# Reading a minibinder's interface with a YlxP-like protein, one mutation at a time

The target is a YlxP-like protein from Anaerolineaceae, and the sequence shown may be one domain of it.

Target: MPVGLLSLQIHLADCHSLKEKRARIQPILHRLHREFNVSTSELDYNDIWKDALLGIACVSNDSIFIRQVFQEIQHFFQRAWPDVEIVDERIEIL

Starting design, an 84-residue minibinder: MKKYKFKKSSSVERPEYFAFAVLLALYGKPYADAAMKVIRKNPEADANSFVEFLKENLSPEEYEALVKFLEKKGVIEPDEEESQ

Folding the sequences together gives this model.
């Protein structure tokens, strides 16, 4: 059974508190979950105001489907949140 | 008790995050977050605290299946030289 992880390392240049970071991050995670039916969470940098590592998990019997979903998410993210800098992106499907 | 370590490879550069992704997809966010706290308390790439967390929180059948799955996917491997 293929399992995919899309990791998005992002930078929030104008973020000045953990409360503000969560107010920025939670809607992103919820919208990705809702729009693509994937599982989402913050993986790292939880105590850092300006940085987050977002994890997007998907399980399917079809690894091609997982890659297509992740590529759609990457495109959607850049269009929906153009003010959020993506520092690094990784797709891992096993 | 059999010991494990996280296995880094060209396919899985951050095996601890991939293990988290598996738990997130299969068991949901509260369980995956609890597992990640266990992983982060261990600054080394050793997987023993994570594996013990799984053993304590899953049925024996679920535990064996998940550990076998992670081992098969190359996310964890036996640490046979660390048998203490």
């Amino acid at each position: 059974m293929p399992v995919g992880l899309l990791s998005l390392q992002i930078h929030l240049a104008d973020c000045h508190s953990l409360k503000e970071k969560r107010a920025r991050i939670q809607p992103i995670l919820h919208r990705l979950h809702r729009e693509f039916n994937v599982s989402t969470s913050e993986l790292d940098y939880n105590d850092i105001w300006k940085d987050a590592l977002l994890g997007i998990a998907c399980v399917s019997n079809d690894s091609i489907f997982i890659r297509q979903v992740f590529q759609e998410i990457q495109h959607f993210f850049q269009r929906a949140w153009p003010d959020v800098e993506i520092v690094d992106e990784r797709i891992e499907i096993l | 008790m059999k010991k494990y370590k996280f296995k880094k490879s060209s396919s899985v550069e951050r095996p601890e995050y991939f293990a988290f992704a598996v738990l997130l997809a299969l068991y949901g966010k509260p369980y995956a977050d609890a597992a990640m706290k266990v992983i982060r308390k261990n600054p080394e790439a050793d997987a023993n605290s994570f594996v013990e967390f799984l053993k304590e929180n899953l049925s024996p059948e679920e535990y064996e299946a998940l550990v076998k799955f992670l081992e098969k996917k190359g996310v964890i491997e036996p640490d046979e030289e660390e048998s203490q």

Every structure and every effect described here is computed, read from a structure prediction model's view of the interface, and no experiment has confirmed any of it.

## Helix 1 against the target's strands

Q: The first template is the starting design itself. Its A21 sits on helix 1, with its small side chain against the target's L5, a strand residue. What does A21->V do?

A: The mutant is predicted to bind far worse, so the template keeps A21. The model no longer places the binder with confidence, which leaves no new contacts to read. Valine is bulkier than alanine, and a likely reason is that there is little spare room beside L5.

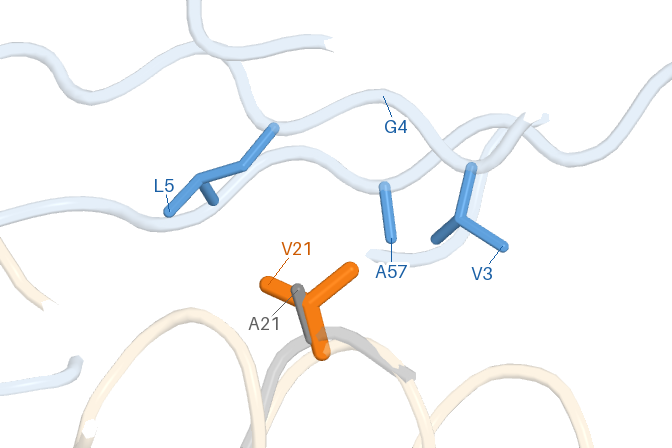
A21->V in close-up, with the old side chain in gray, the new one in orange and target residues V3, G4, L5 and A57 in blue. The close-ups each come from a single predicted structure, whose polar contacts are dashed; some don't hold up in repeat predictions, and the text doesn't count them.

Q: Two phenylalanines on helix 1 change together in this step: F18->Q + F20->E. In the template, F18 lies against the target's V3, L5, E92 and L94, while F20 rests on the target's S41 and L43. How does the pair fare?

A: It is predicted to bind far worse than the template, which stays as it is. The binding pose becomes uncertain, so neither new side chain has contacts worth describing. Both mutations swap a nonpolar ring for a polar or charged group, probably a poor match for the target's V3, L5 and L43. The step cannot say which of the two does more harm.

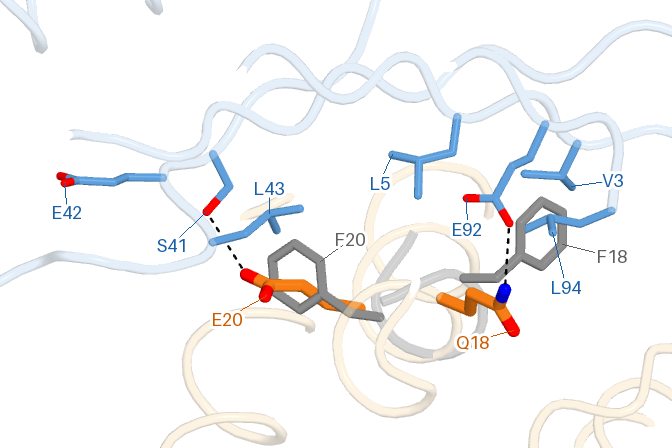
F18->Q and F20->E beside target residues V3, L5, S41, E42, L43, E92 and L94.

Q: F18 now changes alone, again from a template where it touches the target's V3, L5, E92 and L94. F18->W keeps the side chain aromatic and largely nonpolar but makes it larger. Is that a fair trade?

A: The tryptophan version is predicted to bind far worse, and F18 remains in the template. Again the model settles on no reliable placement. Since aromatic character is kept, the larger size of tryptophan is the likelier problem.

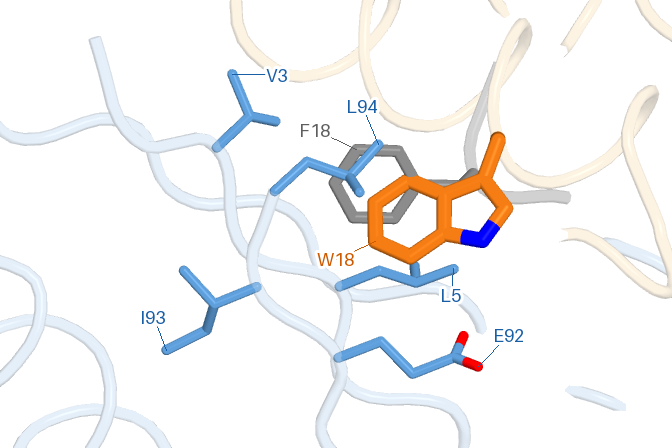
F18->W with target residues V3, L5, E92, I93 and L94.

## The loop before helix 1, with a site on helix 2

Q: This step joins S11->K + V38->A. S11 is in the loop ahead of helix 1 and only grazes the target's E92 and L94. V38, on helix 2, has no lasting contact with the target. What does the pair do?

A: The double mutant is predicted to bind better, and both mutations carry forward into a new template. K11 now lies against the target's L94, and nearby R14 gains contact with the target's R90, while V22 on helix 1 loses its contact with the target's V3. A38 still touches nothing on the target. Lysine's longer side chain may simply cover more of L94 than serine can, but the two mutations arrive together, so the gain cannot be assigned to either.

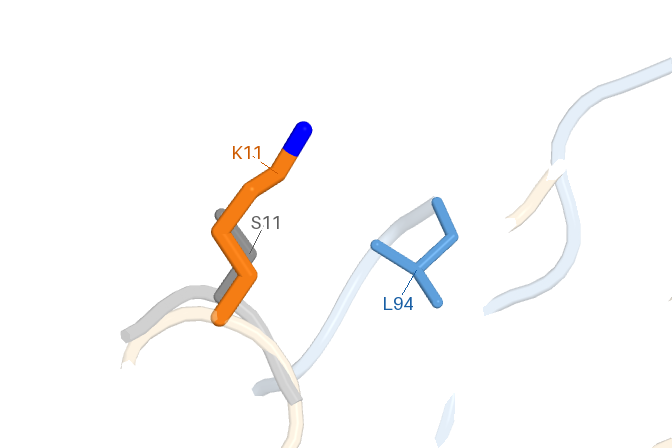
S11->K beside target residue L94.

## Helix 1 along S39 to L43

Q: L24 sits further along helix 1, where it rests against the target's S39, T40 and S41. What follows from L24->F, which replaces a branched nonpolar side chain with a larger aromatic one?

A: The mutant is predicted to bind far worse than the template, so L24 stays. No trustworthy pose comes back, and the new ring's contacts remain unknown. Phenylalanine is still nonpolar, which makes its extra size the more plausible cause.

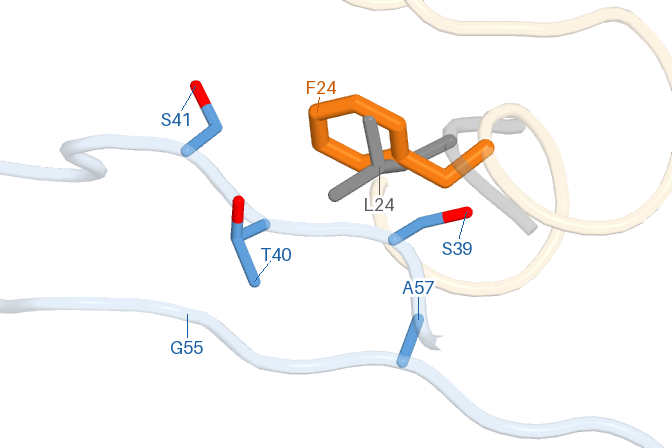
L24->F with target residues S39, T40, S41, G55 and A57.

Q: Next come two neighbors on helix 1, F20->N + A21->I. The template has F20 against the target's S41 and L43, and A21 against the target's L5. What happens when one side chain turns polar and the other grows?

A: This pair is predicted to bind far worse, and neither mutation is kept. The model loses confidence in where the binder sits. Isoleucine, like valine, is larger than alanine, so crowding near L5 is a reasonable guess. The part played by asparagine at position 20 stays unresolved.

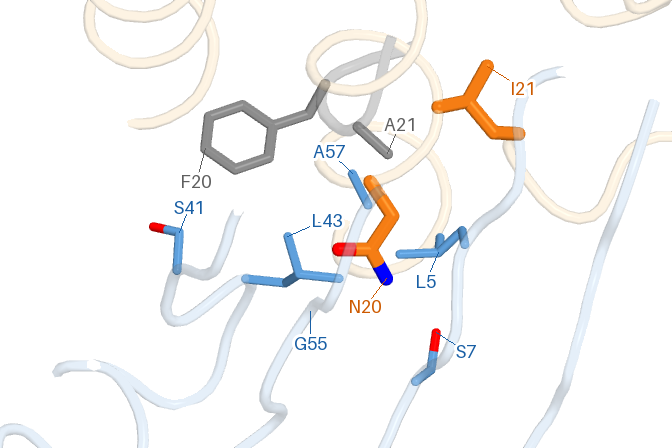
A21->I and F20->N, laid onto the earlier design's pose, near target residues L5, S7, S41, L43, G55 and A57.

## Helix 3

Q: K55 is on helix 3 and makes no lasting contact with the target. K55->E reverses its charge. Can a mutation at such a site matter?

A: It is predicted to bind far better, and E55 joins K11 and A38 in the template. Yet E55 has no lasting contact with the target either, so the contacts do not explain this large effect. The result is a reminder that a predicted gain need not come from a residue at the interface.

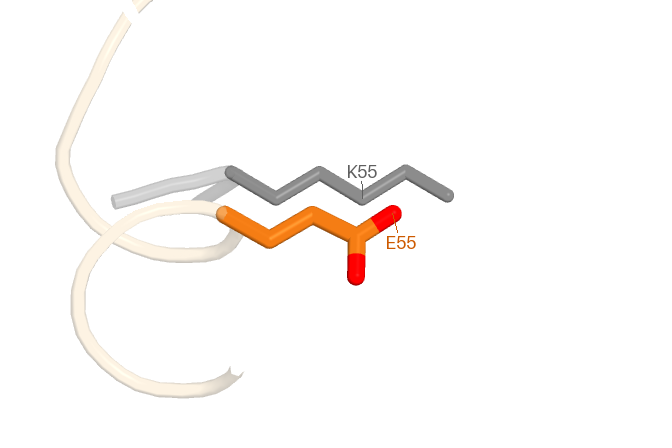
K55->E on helix 3, with no target residue close enough to be drawn.

## Helix 1 around S39 and A57

Q: In the current template, L24 does more than before. Its backbone hydrogen-bonds to the target's S39, and its side chain lies against the target's S39, T40, S41 and A57. How does L24->Y, a larger side chain with a polar hydroxyl, compare?

A: The tyrosine mutant is predicted to bind far worse, leaving L24 in place. Its pose is too uncertain for contacts to be read. Size may again be the trouble, although the added hydroxyl could contribute.

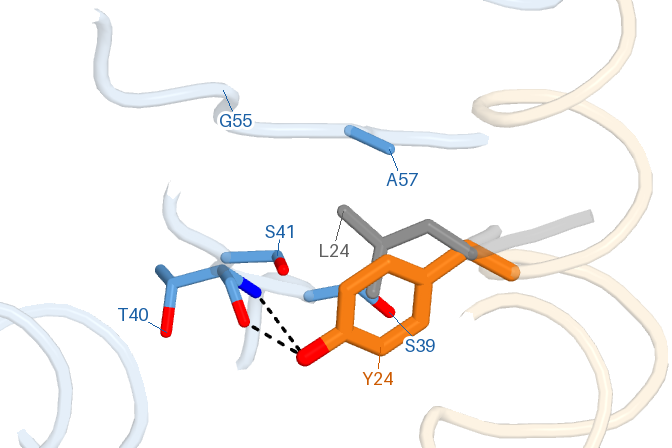
L24->Y with target residues S39, T40, S41, G55 and A57.

Q: L24->F returns, this time in a template that also carries E55. L24 has the same contacts as in the previous step: the backbone hydrogen bond to the target's S39, and packing against S39, T40, S41 and A57. Does the new background change the answer?

A: No: phenylalanine is still predicted to bind far worse than the template, and the placement is again unreliable. Because phenylalanine has no hydroxyl, polarity alone cannot account for the losses at this position. Bulk fits both aromatic replacements.

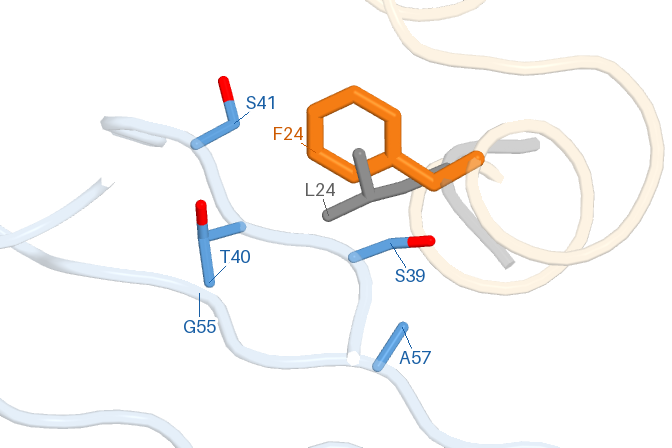
L24->F in the later template, with target residues S39, T40, S41, G55 and A57.

## From the loop to helix 4, around R90, L94 and L5

Q: This step combines E13->N + K73->Y. E13, in the loop, forms a salt bridge with the target's R90, and its backbone hydrogen-bonds to the target's E92. K73, on helix 4, rests on the target's L94, and its side chain hydrogen-bonds to that residue's backbone. What becomes of the binder?

A: The double mutant is predicted to bind far worse, so both original residues remain. The model offers no dependable pose. Asparagine carries no charge to pair with R90, which may be part of the cost, but the step does not separate it from the tyrosine at position 73.

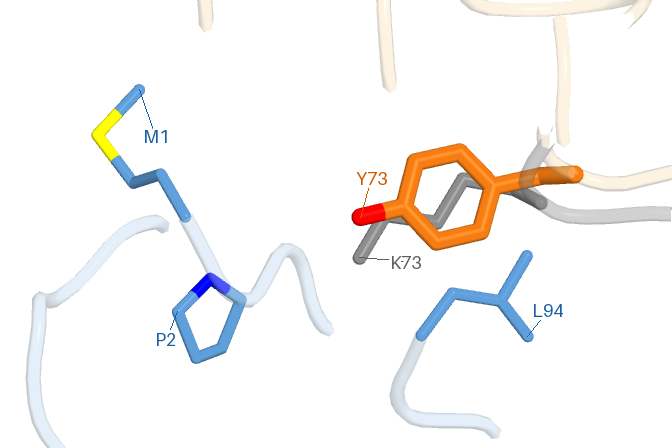
K73->Y beside target residues M1, P2 and L94.

Q: A21 comes up again, still against the target's L5. A21->G removes its side chain altogether. What does the smallest residue do here?

A: It is predicted to bind better, and G21 enters the template. Glycine only brushes the target's L5 and A57, while V12 in the loop picks up contact with the target's E92. Less bulk at a tight spot is a plausible reason, consistent with the poor predictions for the larger side chains tried at this position.

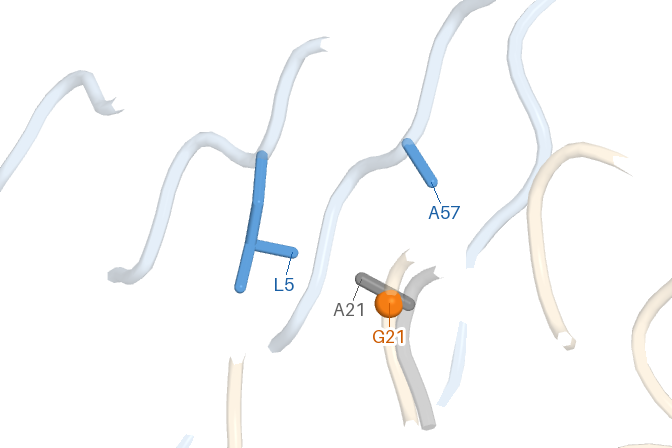
A21->G with target residues L5 and A57.

Q: R14, in the loop, lies against the target's R90, even though the two carry like charges. R14->L takes the binder's charge away. Does that ease the contact?

A: The leucine version is predicted to bind far worse, and R14 stays. No confident placement is found for the mutant. Removing a like charge might be expected to help, so the template's contacts do not explain the loss.

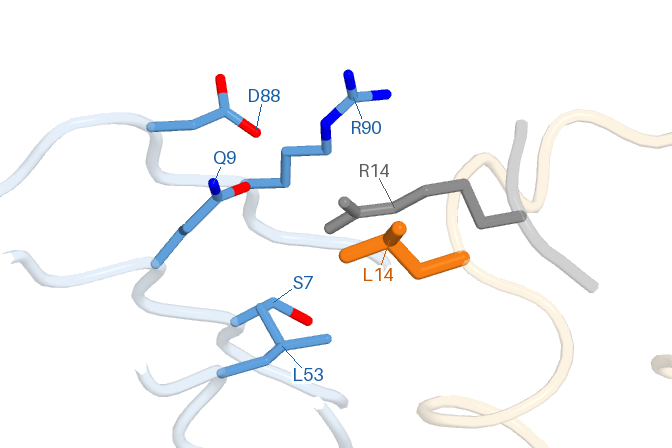
R14->L, laid onto the earlier design's pose, near target residues S7, Q9, L53, D88 and R90.

Q: Here L26->I + K73->L change together. L26, on helix 1, has no lasting contact with the target. K73, on helix 4, lies against the target's L94. What does the swap to two nonpolar residues achieve?

A: The pair is predicted to bind about as well as the template, which is left unchanged. L73 still rests on the target's L94, and I26 still touches nothing there. Leucine and the carbon chain of lysine can both cover a nonpolar neighbor, which may be why so little changes.

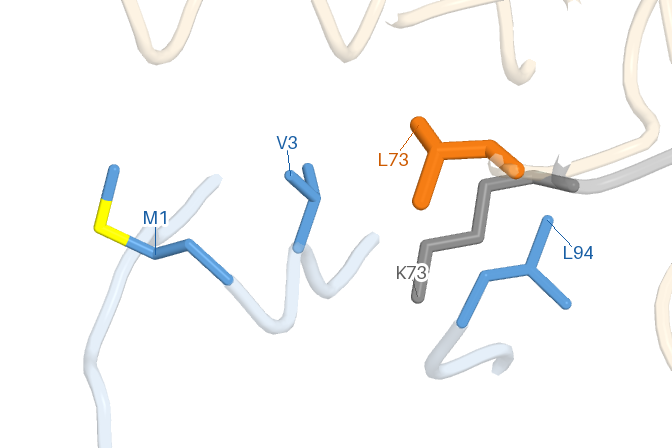
K73->L with target residues M1, V3 and L94.

## Helix 2 beside L43

Q: R40 sits on helix 2, where its side chain hydrogen-bonds to the backbone of the target's L43. R40->K keeps the positive charge. Is lysine an adequate stand-in?

A: Lysine is predicted to bind far worse, so R40 remains. Oddly, K40 keeps the hydrogen bond to L43's backbone and adds a salt bridge with the target's D44 and a hydrogen bond to the target's N46. V12 loses its contact with the target's E92, but that seems a small change beside so large a drop. The contacts leave the result largely unexplained.

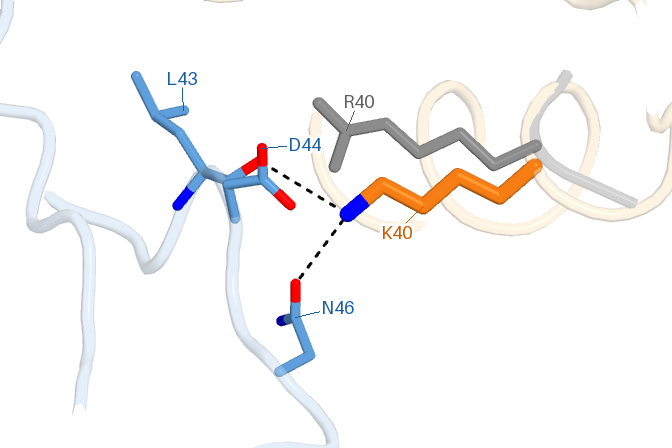
R40->K with target residues L43, D44 and N46.

## F18, E13 and K73 at the edge strands

Q: F18 still lies against the target's V3, L5, E92 and L94. How does F18->H, with a smaller and more polar ring, do in its place?

A: Histidine is predicted to bind far worse than the template, and F18 is kept. The pose is lost to uncertainty once more. A more polar ring is probably less at home beside V3, L5 and L94.

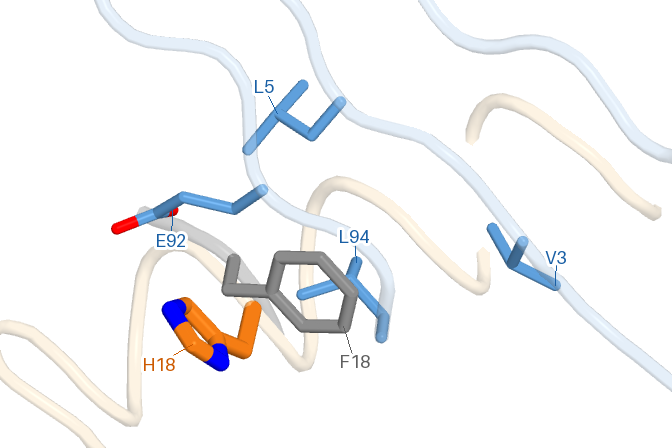
F18->H beside target residues V3, L5, E92 and L94.

Q: E13->L now tests the loop position alone. The template's E13 has its salt bridge with the target's R90 and its backbone hydrogen bond to the target's E92. What does an uncharged, nonpolar side chain do?

A: The mutant is predicted to bind worse, though not drastically so, and E13 stays. L13 keeps the backbone hydrogen bond to E92 but has no salt bridge, and R14 loses its contact with R90. The missing charge opposite R90 is the likely cause.

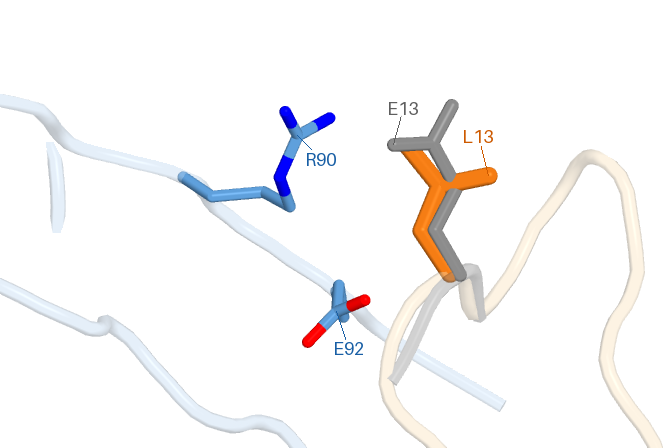
E13->L with target residues R90 and E92.

Q: F18->H appears again, now joined by K73->Q. F18 has its usual neighbors on the target, V3, L5, E92 and L94, and K73 lies against the target's L94. What does the combination do?

A: The pair is predicted to bind far worse, and the template does not change. The model finds no convincing pose. F18->H alone already has a similarly poor prediction, so this step says little about glutamine at position 73.

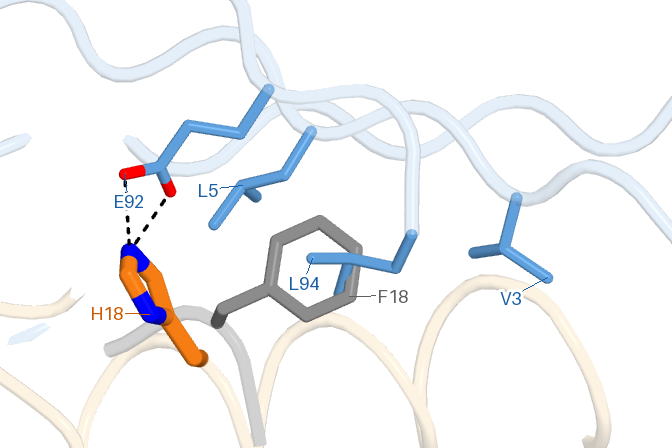
F18->H in the double mutant, with target residues V3, L5, E92 and L94.

## The final design

The best design overall is the template that took in A21->G. It differs from the start by S11->K, V38->A, K55->E and A21->G, and is predicted to bind far better than the starting design, with a confidently modelled interface.

Final design: MKKYKFKKSSKVERPEYFAFGVLLALYGKPYADAAMKAIRKNPEADANSFVEFLEENLSPEEYEALVKFLEKKGVIEPDEEESQ

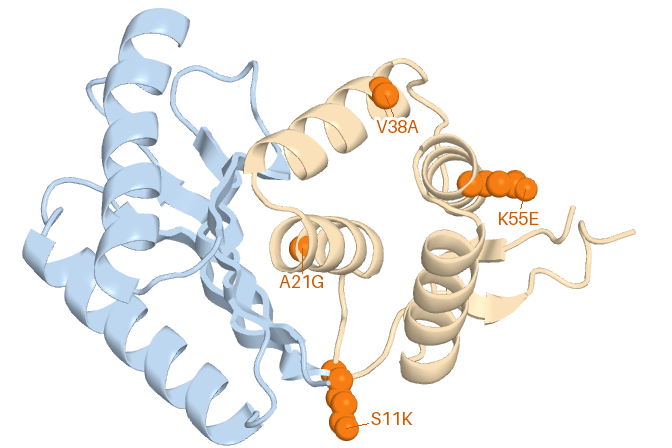
The whole final complex, with the target in pale blue, the binder in pale orange and the side chains that differ from the start as orange spheres.

## What this target wants from a binder

The predictions favor a nonpolar helix 1 fitted closely to the target's strands. Position 18 wants phenylalanine, against V3, L5, E92 and L94: larger tryptophan and more polar histidine both do far worse. Position 24 wants leucine, since both bulkier aromatics fail there. Position 21 wants to be tiny, with glycine ahead of alanine and valine far behind. F20 is never changed alone, so its own importance stays open.

In the loop, the predictions favor a negative charge at position 13 to face the target's R90, and arginine at position 14, for reasons the contacts do not reveal. K11 covers L94 in the final model, but its benefit is not separated from that of A38. On helix 2, arginine at position 40 is strongly preferred to lysine, again without a clear explanation. On helix 4, position 73 seems to accept lysine or leucine against L94, while tyrosine and glutamine appear only in failed pairs.

Y17, K29, D33 and F69 also touch the target in the final model, but no step tests them. What to avoid, on these predictions, is added bulk at positions 18, 21 and 24, a polar ring at 18 and the loss of charge at 13. Sites away from the interface deserve attention too, as K55->E shows.